Interviewer: The target is bacterial acetolactate synthase, or possibly one domain of it: MNPHTLAQPAFAQHTLHIHAQPRPEVMERVLRVVRHRGFNLCALNMEQDCQQLRITVTVESVRPIQQLWSQLVKLVDVSRVDALEQQPRIRA

The starting minibinder is: GFKIEEKKLSINFHRISDNSFYLHIRIRIRKSKGKSTTDYDYEFYFYIKLDKKKKDKDKIQEELEKLVKKIIKLWYKLKKLIKKFLKKLNKQ

Computed backbone of the complex, before any changes:
């Protein structure tokens, strides 16, 4: 038995917080990487002012989140990407 | 004179189902005159349900990417126009 394939539901959700320079191209590049790396976009929040751009993406995929994280940190104008633990499902 | 001290853009998206999603666009502008400031907050909410039978999740994600790119491009053009307009008014 391979624990990497059986420990979770087929798709797990992950949230990444991306800190970037507020340039016009950055959001497009982030979304393109998400799509091209095979991650489905479940939610997006983007907030931009004159000093910073903060992007939060919630994604799902059978692929490990580290594959997305590693590509996002390489993008021009991206200074930091924080990965959150898998969020518990809300049952309230 | 009047100054626009801050211009903020927020875009928030989340998928509700395979063919429906929520989109929220928020614009915040801070205007000042002397030591007095005023904040203006404009919000647009869209609940969108697609009628097609199937274009897959990739189609929605691709079209969202295009829409976000256009919104940001227009936002940067709008910021330039506002700056030029206020510059002319403050000379009067």
């Amino acid at each position: 038995m391979n624990p990497h394939t059986l420990a979770q539901p087929a798709f797990a959700q992950h949230t990444l917080h991306i800190h970037a320079q507020p340039r016009p191209e950055v959001m497009e590049r982030v979304l393109r990487v998400v799509r091209h790396r095979g991650f489905n976009l479940c939610a997006l929040n983007m907030e931009q002012d004159c000093q910073q751009l903060r992007i939060t993406v919630t994604v799902e995929s059978v692929r490990p989140i580290q594959q997305l994280w590693s590509q996002l940190v390489k993008l021009v104008d991206v200074s930091r990407v924080d990965a959150l633990e898998q969020q518990p499902r809300i049952r309230a | 004179g009047f100054k626009i001290e801050e211009k903020k853009l927020s875009i928030n998206f989340h998928r509700i189902s395979d063919n429906s999603f929520y989109l929220h666009i928020r614009i915040r502008i801070r205007k000042s005159k002397g030591k007095s400031t005023t904040d203006y907050d404009y919000e647009f909410y869209f609940y969108i349900k697609l009628d097609k039978k199937k274009k897959d999740k990739d189609k929605i994600q691709e079209e969202l990417e295009k829409l976000v790119k256009k919104i940001i491009k227009l936002w940067y053009k709008l910021k330039k126009l506002i700056k030029k307009f206020l510059k002319k008014l403050n000379k009067q």

Designer: Every structure and effect here is computed, by comparing predicted interfaces, and none is measured.

Interviewer: The first round makes L9N, I11M and I72V in the binder. Leu9 and Ile11, on its first strand, lie against target Met46, while helix residue Ile72 meets target Pro24 and Met27.

Designer: The variant ranks lower. Met11 still reaches target Met46, but Asn9 keeps only its backbone bond to Gln48, and Val72 trades Pro24 for Met46. Thinner hydrophobic cover may be the cost.

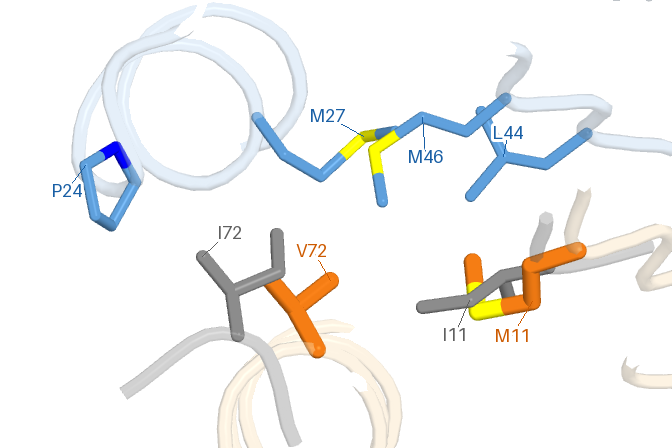
I11M and I72V near target Pro24, Met27 and Met46, with old side chains gray, new ones orange and target residues blue. Only one of the repeated predictions is pictured each time, with dashes for its possible hydrogen bonds; the text follows the consensus of the predictions, so the two can differ.

Interviewer: What about K8Q, L9M and I72T? Lys8 rests against target Asp49.

Designer: That is a predicted loss. Met9 preserves leucine's contacts, but Gln8 leaves target Asp49 and Thr72 leaves Met27. Threonine is probably too small and polar for that patch.

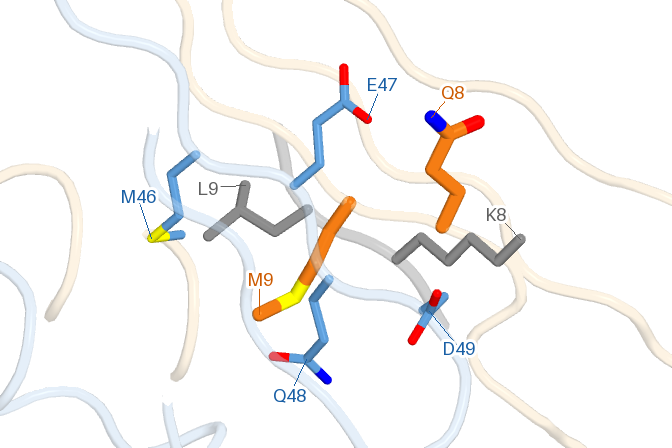
L9M and K8Q beside target Met46, Glu47, Gln48 and Asp49.

Interviewer: Next come K7N, E65D and Y76F. Lys7 only grazes the target. Helix residue Glu65 contacts its Leu31 and Arg32 and pairs with Arg35, while Tyr76 hydrogen-bonds to its Gln48 and Pro22 backbone.

Designer: They are expected to reduce affinity sharply. Asp65 keeps the salt bridge but misses target Leu31 and Arg32, plausibly because it is shorter. Phe76, lacking a hydroxyl, loses both hydrogen bonds.

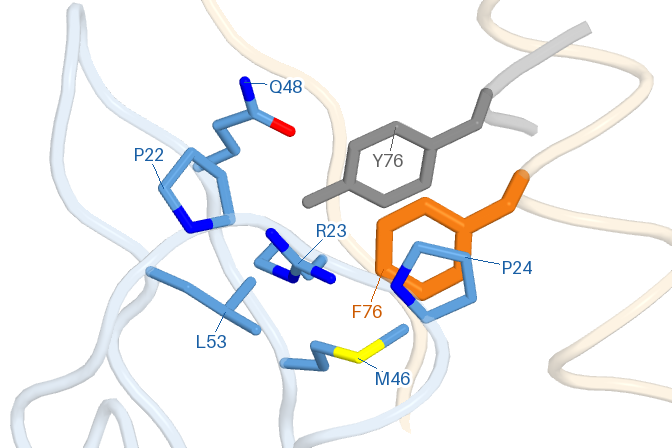
Y76F near target Pro22, Pro24 and Gln48, with the old binder laid onto the new pose.

Interviewer: And K8E, E62D and V68N? On the helix, Glu62 forms a salt bridge with target Arg35, and Val68 sits against Met27 and Leu31.

Designer: The predicted loss is large, with no reliable placement of the binder. I suspect the polar Asn68, since burying an amide against hydrophobic side chains is costly.

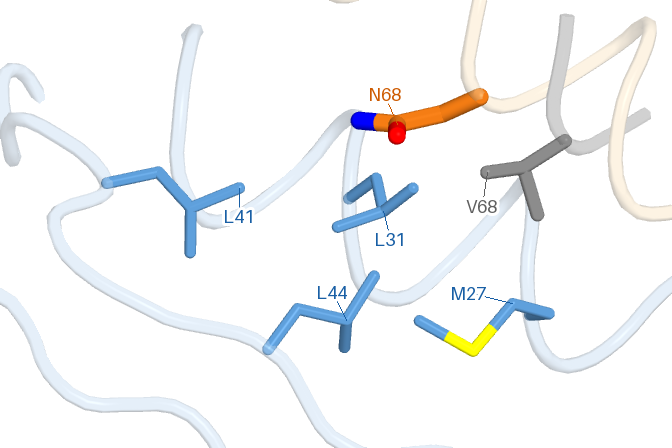
V68N near target Met27, Leu31, Leu41 and Leu44, with the variant laid onto the parent's pose.

Interviewer: Suppose we combine L9A, F13D and E65D. Strand residue Phe13 covers target Leu41, Ala43 and Leu44.

Designer: This ranks far lower, and again the binding position is uncertain. Shrinking Leu9 and replacing the ring with a charge likely strips the strand of hydrophobic support.

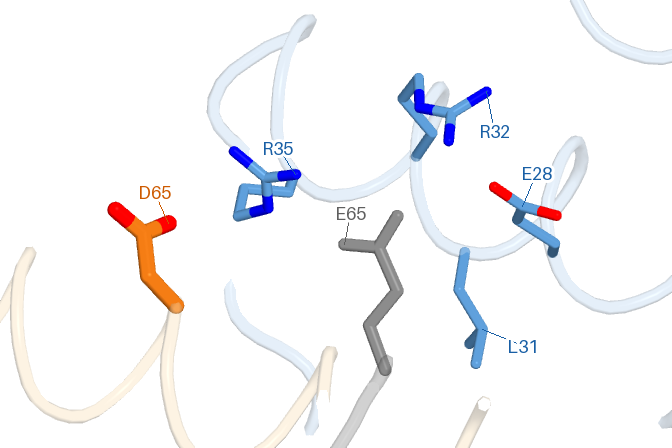
E65D near target Leu31, Arg32 and Arg35, with the variant laid onto the parent's pose.

Interviewer: How do I11W, F13M and Q61V fare? Gln61, on the helix, touches target Arg35 and Leu41 and hydrogen-bonds to the backbone of Phe39 and Leu41.

Designer: They are predicted to impair binding severely. Trp11 reaches more of the target, but Met13 loses the ring's packing and Val61 cannot make glutamine's hydrogen bonds. Those losses may outweigh the added bulk.

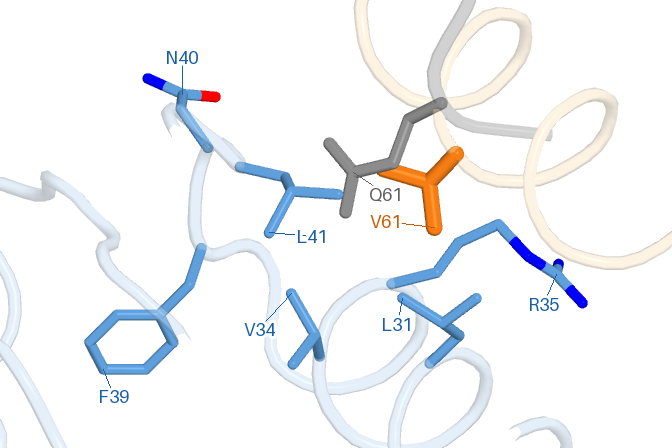
Q61V among target Leu31, Arg35, Phe39 and Leu41.

Interviewer: Then K8M, F13Y and Q61D, at positions facing target Asp49, Leu44 and the Phe39–Leu41 stretch?

Designer: The ranking is about level. Tyr13 keeps all of phenylalanine's contacts, Asp61 retains a backbone bond to target Leu41, and Met8 moves to Glu47. Keeping a ring and a polar partner may suffice.

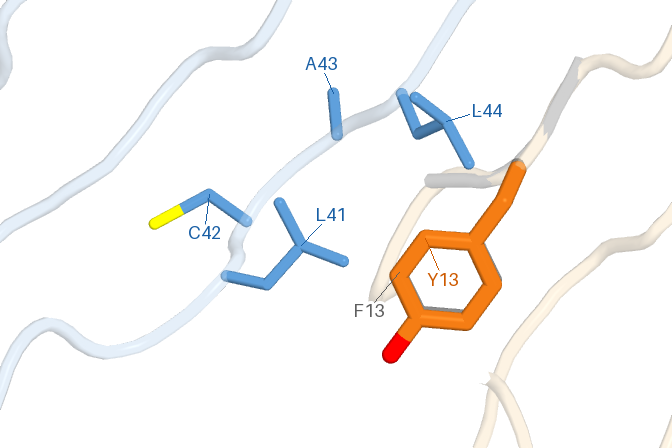
F13Y against target Leu41, Cys42, Ala43 and Leu44.

Interviewer: Consider I11A, R15V and E65I. Arg15 pairs its backbone with target Cys42, as Ile11 does with Met46.

Designer: A large loss is predicted. Both backbone pairings survive and Val15 adds contact with target Cys42, but Ala11 no longer packs against Met46. Ile65 gives up Leu31, Arg32 and the salt bridge. Strand pairing alone seems insufficient.

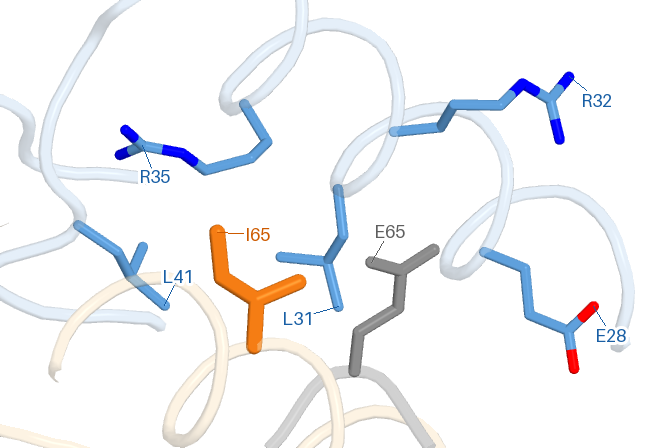
E65I near target Leu31, Arg32 and Arg35.

Interviewer: What of K8D, F13W and I72M, where the parent meets target Asp49, the Leu41–Leu44 stretch, and Pro24 with Met27?

Designer: Predicted binding is essentially unchanged. Trp13 adds target Cys42, Met72 adds Met46, and Asp8 stays beside Asp49. Both hydrophobic sites appear to accept these substitutes without clear benefit.

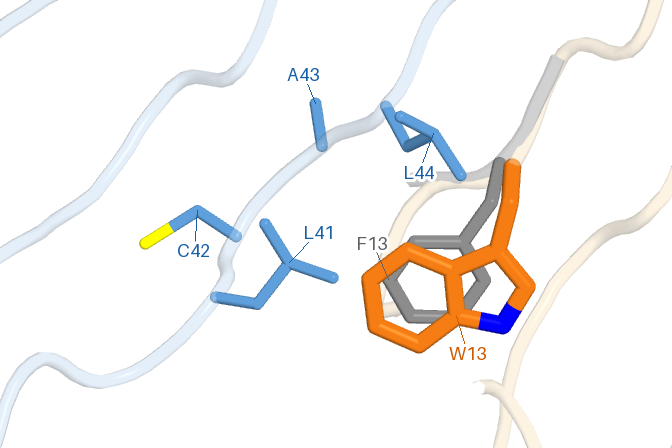
F13W against target Leu41, Cys42, Ala43 and Leu44.

Interviewer: Now I11T, Q61I and I72W, changing the contacts with target Met46, the Phe39 backbone and Met27.

Designer: The design ranks much lower and finds no dependable binding position. Threonine is less hydrophobic, isoleucine has no side-chain hydrogen bonds, and tryptophan may crowd its site. Any could contribute.

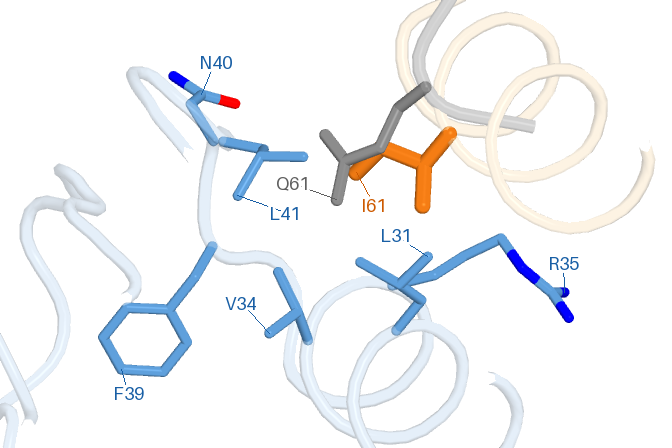
Q61I among target Leu31, Arg35, Phe39 and Leu41.

Interviewer: And L9F, E62V and V68A? The originals touch target Met46, Arg35, and Met27 with Leu31, respectively.

Designer: Affinity is expected to fall. Phe9 keeps leucine's contacts, and Val62 touches target Arg35 without a salt bridge. Ala68 hardly reaches Met27 or Leu31, probably leaving a gap.

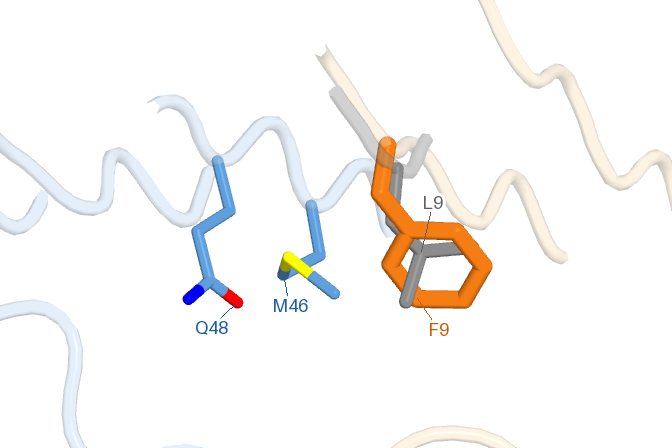
L9F beside target Met46 and Gln48.

Interviewer: Take N12A, Q61Y and K69L. Strand residue Asn12 brushes target Leu44 and Asn45, and helix residue Lys69 pairs with Glu28.

Designer: That brings a large predicted loss. Tyr61 only skims target Asn40, forfeiting glutamine's backbone bonds. Leu69 gains hydrophobic contacts but loses the salt bridge, so polar anchoring may matter more here.

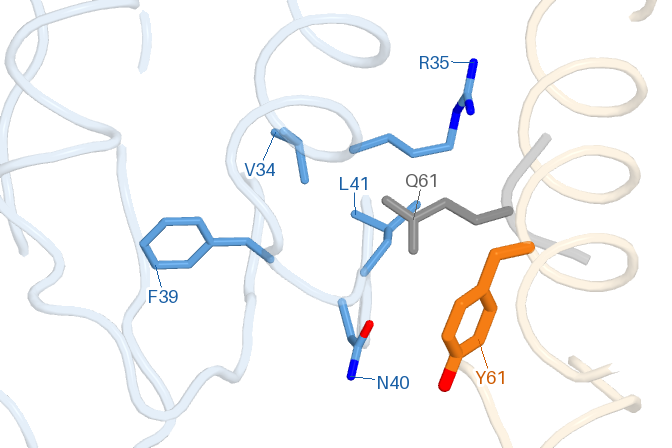
Q61Y near target Arg35, Phe39, Asn40 and Leu41.

Interviewer: What happens with R15L, D58K and E62L? Arg15 bonds to the target's Cys42 backbone, helix residue Asp58 has no stable partner, and Glu62 pairs with Arg35.

Designer: They give a predicted gain and become the parent. Leu15 adds packing against target Cys42, Lys58 hydrogen-bonds to Asn40, and Leu62 lies along Arg35. Binder Glu65 still pairs with that arginine, which may make the other bridge dispensable. No single mutation can take the credit.

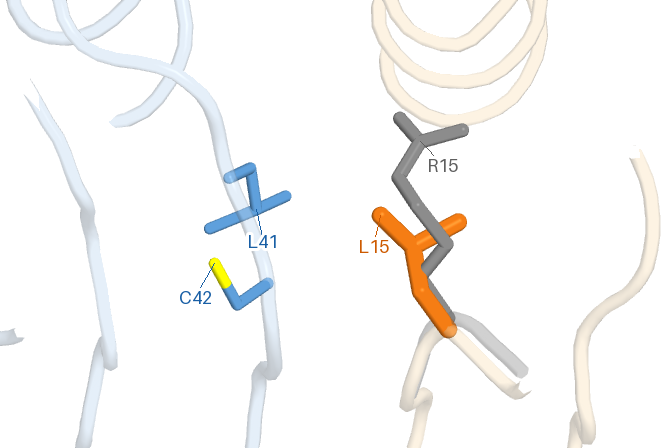
R15L beside target Leu41 and Cys42.

Interviewer: On that parent, S10R, K57N and I72Y. Ser10 lightly touches target Met46 and Glu47, Lys57 pairs with target Glu60, and Ile72 contacts Pro24, Met27 and Met46.

Designer: These rank lower, although Arg10 forms a salt bridge with target Glu47. Asn57 trades the Glu60 bridge for the Leu41 backbone, which binder Gln61 releases, and Tyr72 leaves Met27. The new bonds apparently fail to compensate.

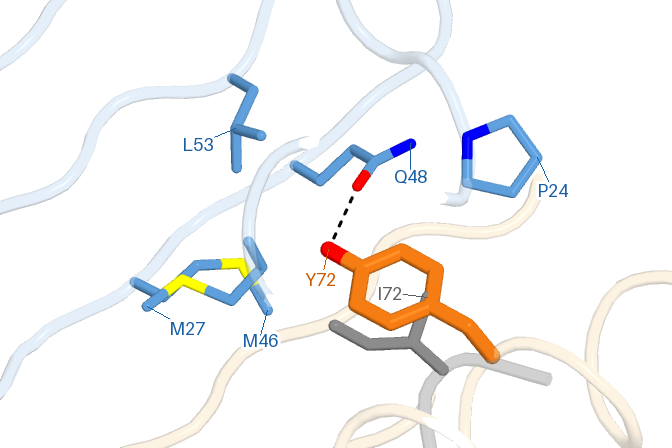
I72Y near target Pro24, Met27, Met46 and Gln48.

Interviewer: How about S10F, E65Y and K69M? Glu65 and Lys69 hold salt bridges to target Arg35 and Glu28.

Designer: Binding is predicted to suffer greatly. All three new side chains touch the target, but both bridges vanish, and binder Val68 loses target Met27. Extra packing seems a poor substitute for matched charges.

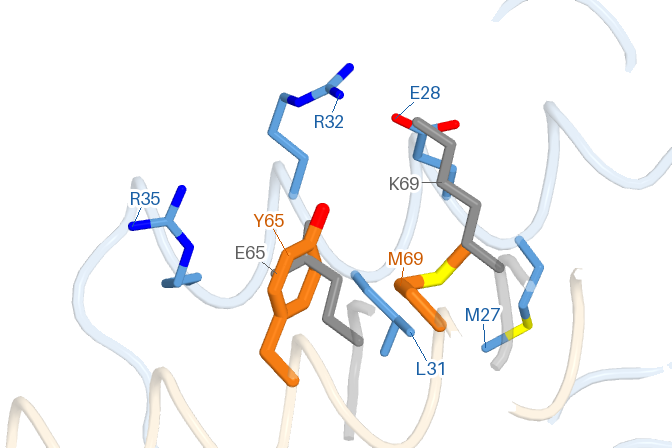
E65Y and K69M facing target Glu28, Leu31 and Arg35.

Interviewer: Next, K7F, L9E and K69G. Lys7 skirts target Gln48 to Cys50, Leu9 lies against Met46, and Lys69 pairs with Glu28.

Designer: This is a predicted loss, and the binder shifts. Phe7 finds no steady partner, Glu9 leaves target Met46, Gly69 drops the bridge, and binder Ile11 loses its backbone pairing. A charge at position 9 may unsettle the strand.

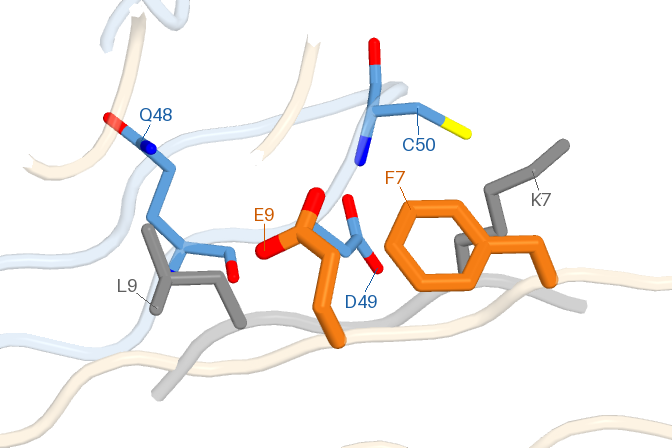
L9E and K7F near target Gln48, Asp49 and Cys50, with the old binder laid onto the new pose.

Interviewer: And K7F with S10E and Y76E? Lys7 and Ser10 make little contact, while Tyr76 touches target Arg23 and Pro24 and bonds to Pro22 and Gln48.

Designer: The combination is expected to enhance affinity, so it becomes the parent. Binder Asn12 gains a hydrogen bond to target Asn45. Yet Phe7 remains peripheral, Glu10 sits against the like-charged Glu47, and Glu76 keeps only Pro24. The contacts don't readily explain this gain.

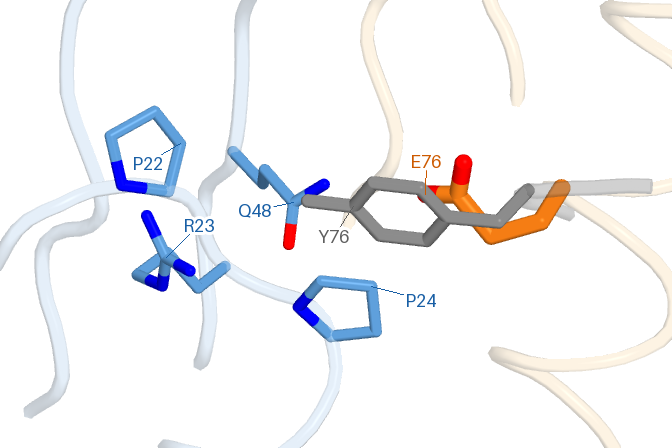
Y76E near target Pro22, Arg23, Pro24 and Gln48.

Interviewer: What about Q61N, E65M and V68L? Gln61 bonds to the target's Phe39 backbone, Glu65 pairs with Arg35, and Val68 meets Met27 and Leu31.

Designer: They rank lower. Asn61 bonds to the target's Leu31 backbone instead, Met65 loses the bridge, and Leu68 makes only faint contact despite its size. The helix probably seats less well.

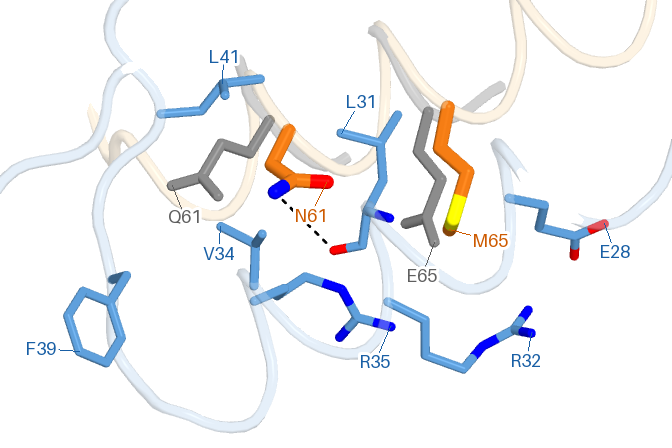
Q61N and E65M near target Leu31, Arg35, Phe39 and Leu41.

Interviewer: Which design comes out best?

Designer: The parent carrying K7F, S10E, R15L, D58K, E62L and Y76E. It ranks far above the start, with a confidently predicted interface: GFKIEEFKLEINFHLISDNSFYLHIRIRIRKSKGKSTTDYDYEFYFYIKLDKKKKDKKKIQLELEKLVKKIIKLWEKLKKLIKKFLKKLNKQ

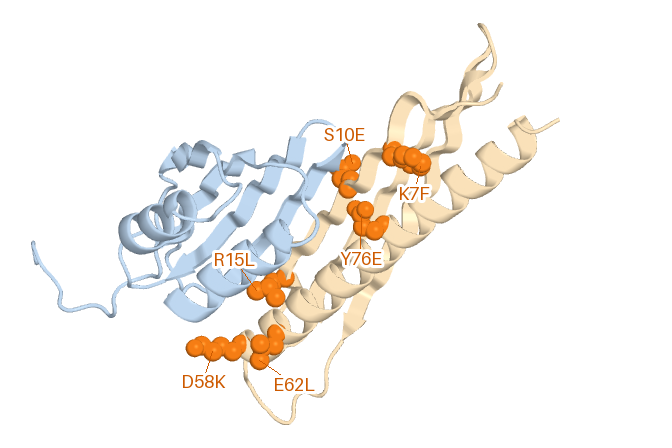
The final complex, with the target pale blue, the binder pale orange and side chains that differ from the start as orange spheres.

Interviewer: So what does this target want from a binder?

Designer: The predictions favor a strand paired with the target's Cys42–Gln48 edge, and a helix alongside. On the binder's strand, they favor Leu9 and Ile11 against target Met46, an aromatic ring at 13, and Leu15 beside target Cys42.

On the binder's helix, they favor a compact hydrophobic Val68 and isoleucine or methionine at 72, covering the target's Pro24, Met27 and Leu31. Around these go a polar residue at 61, such as glutamine, for the target backbone, Glu65 for target Arg35, and Lys69 for target Glu28. Binder positions 8, 62 and 76 look more forgiving.

Avoid tiny or polar residues at the hydrophobic sites, and hydrophobic replacements at 61, 65 or 69. Since mutations always came in groups, each single-position preference remains an inference.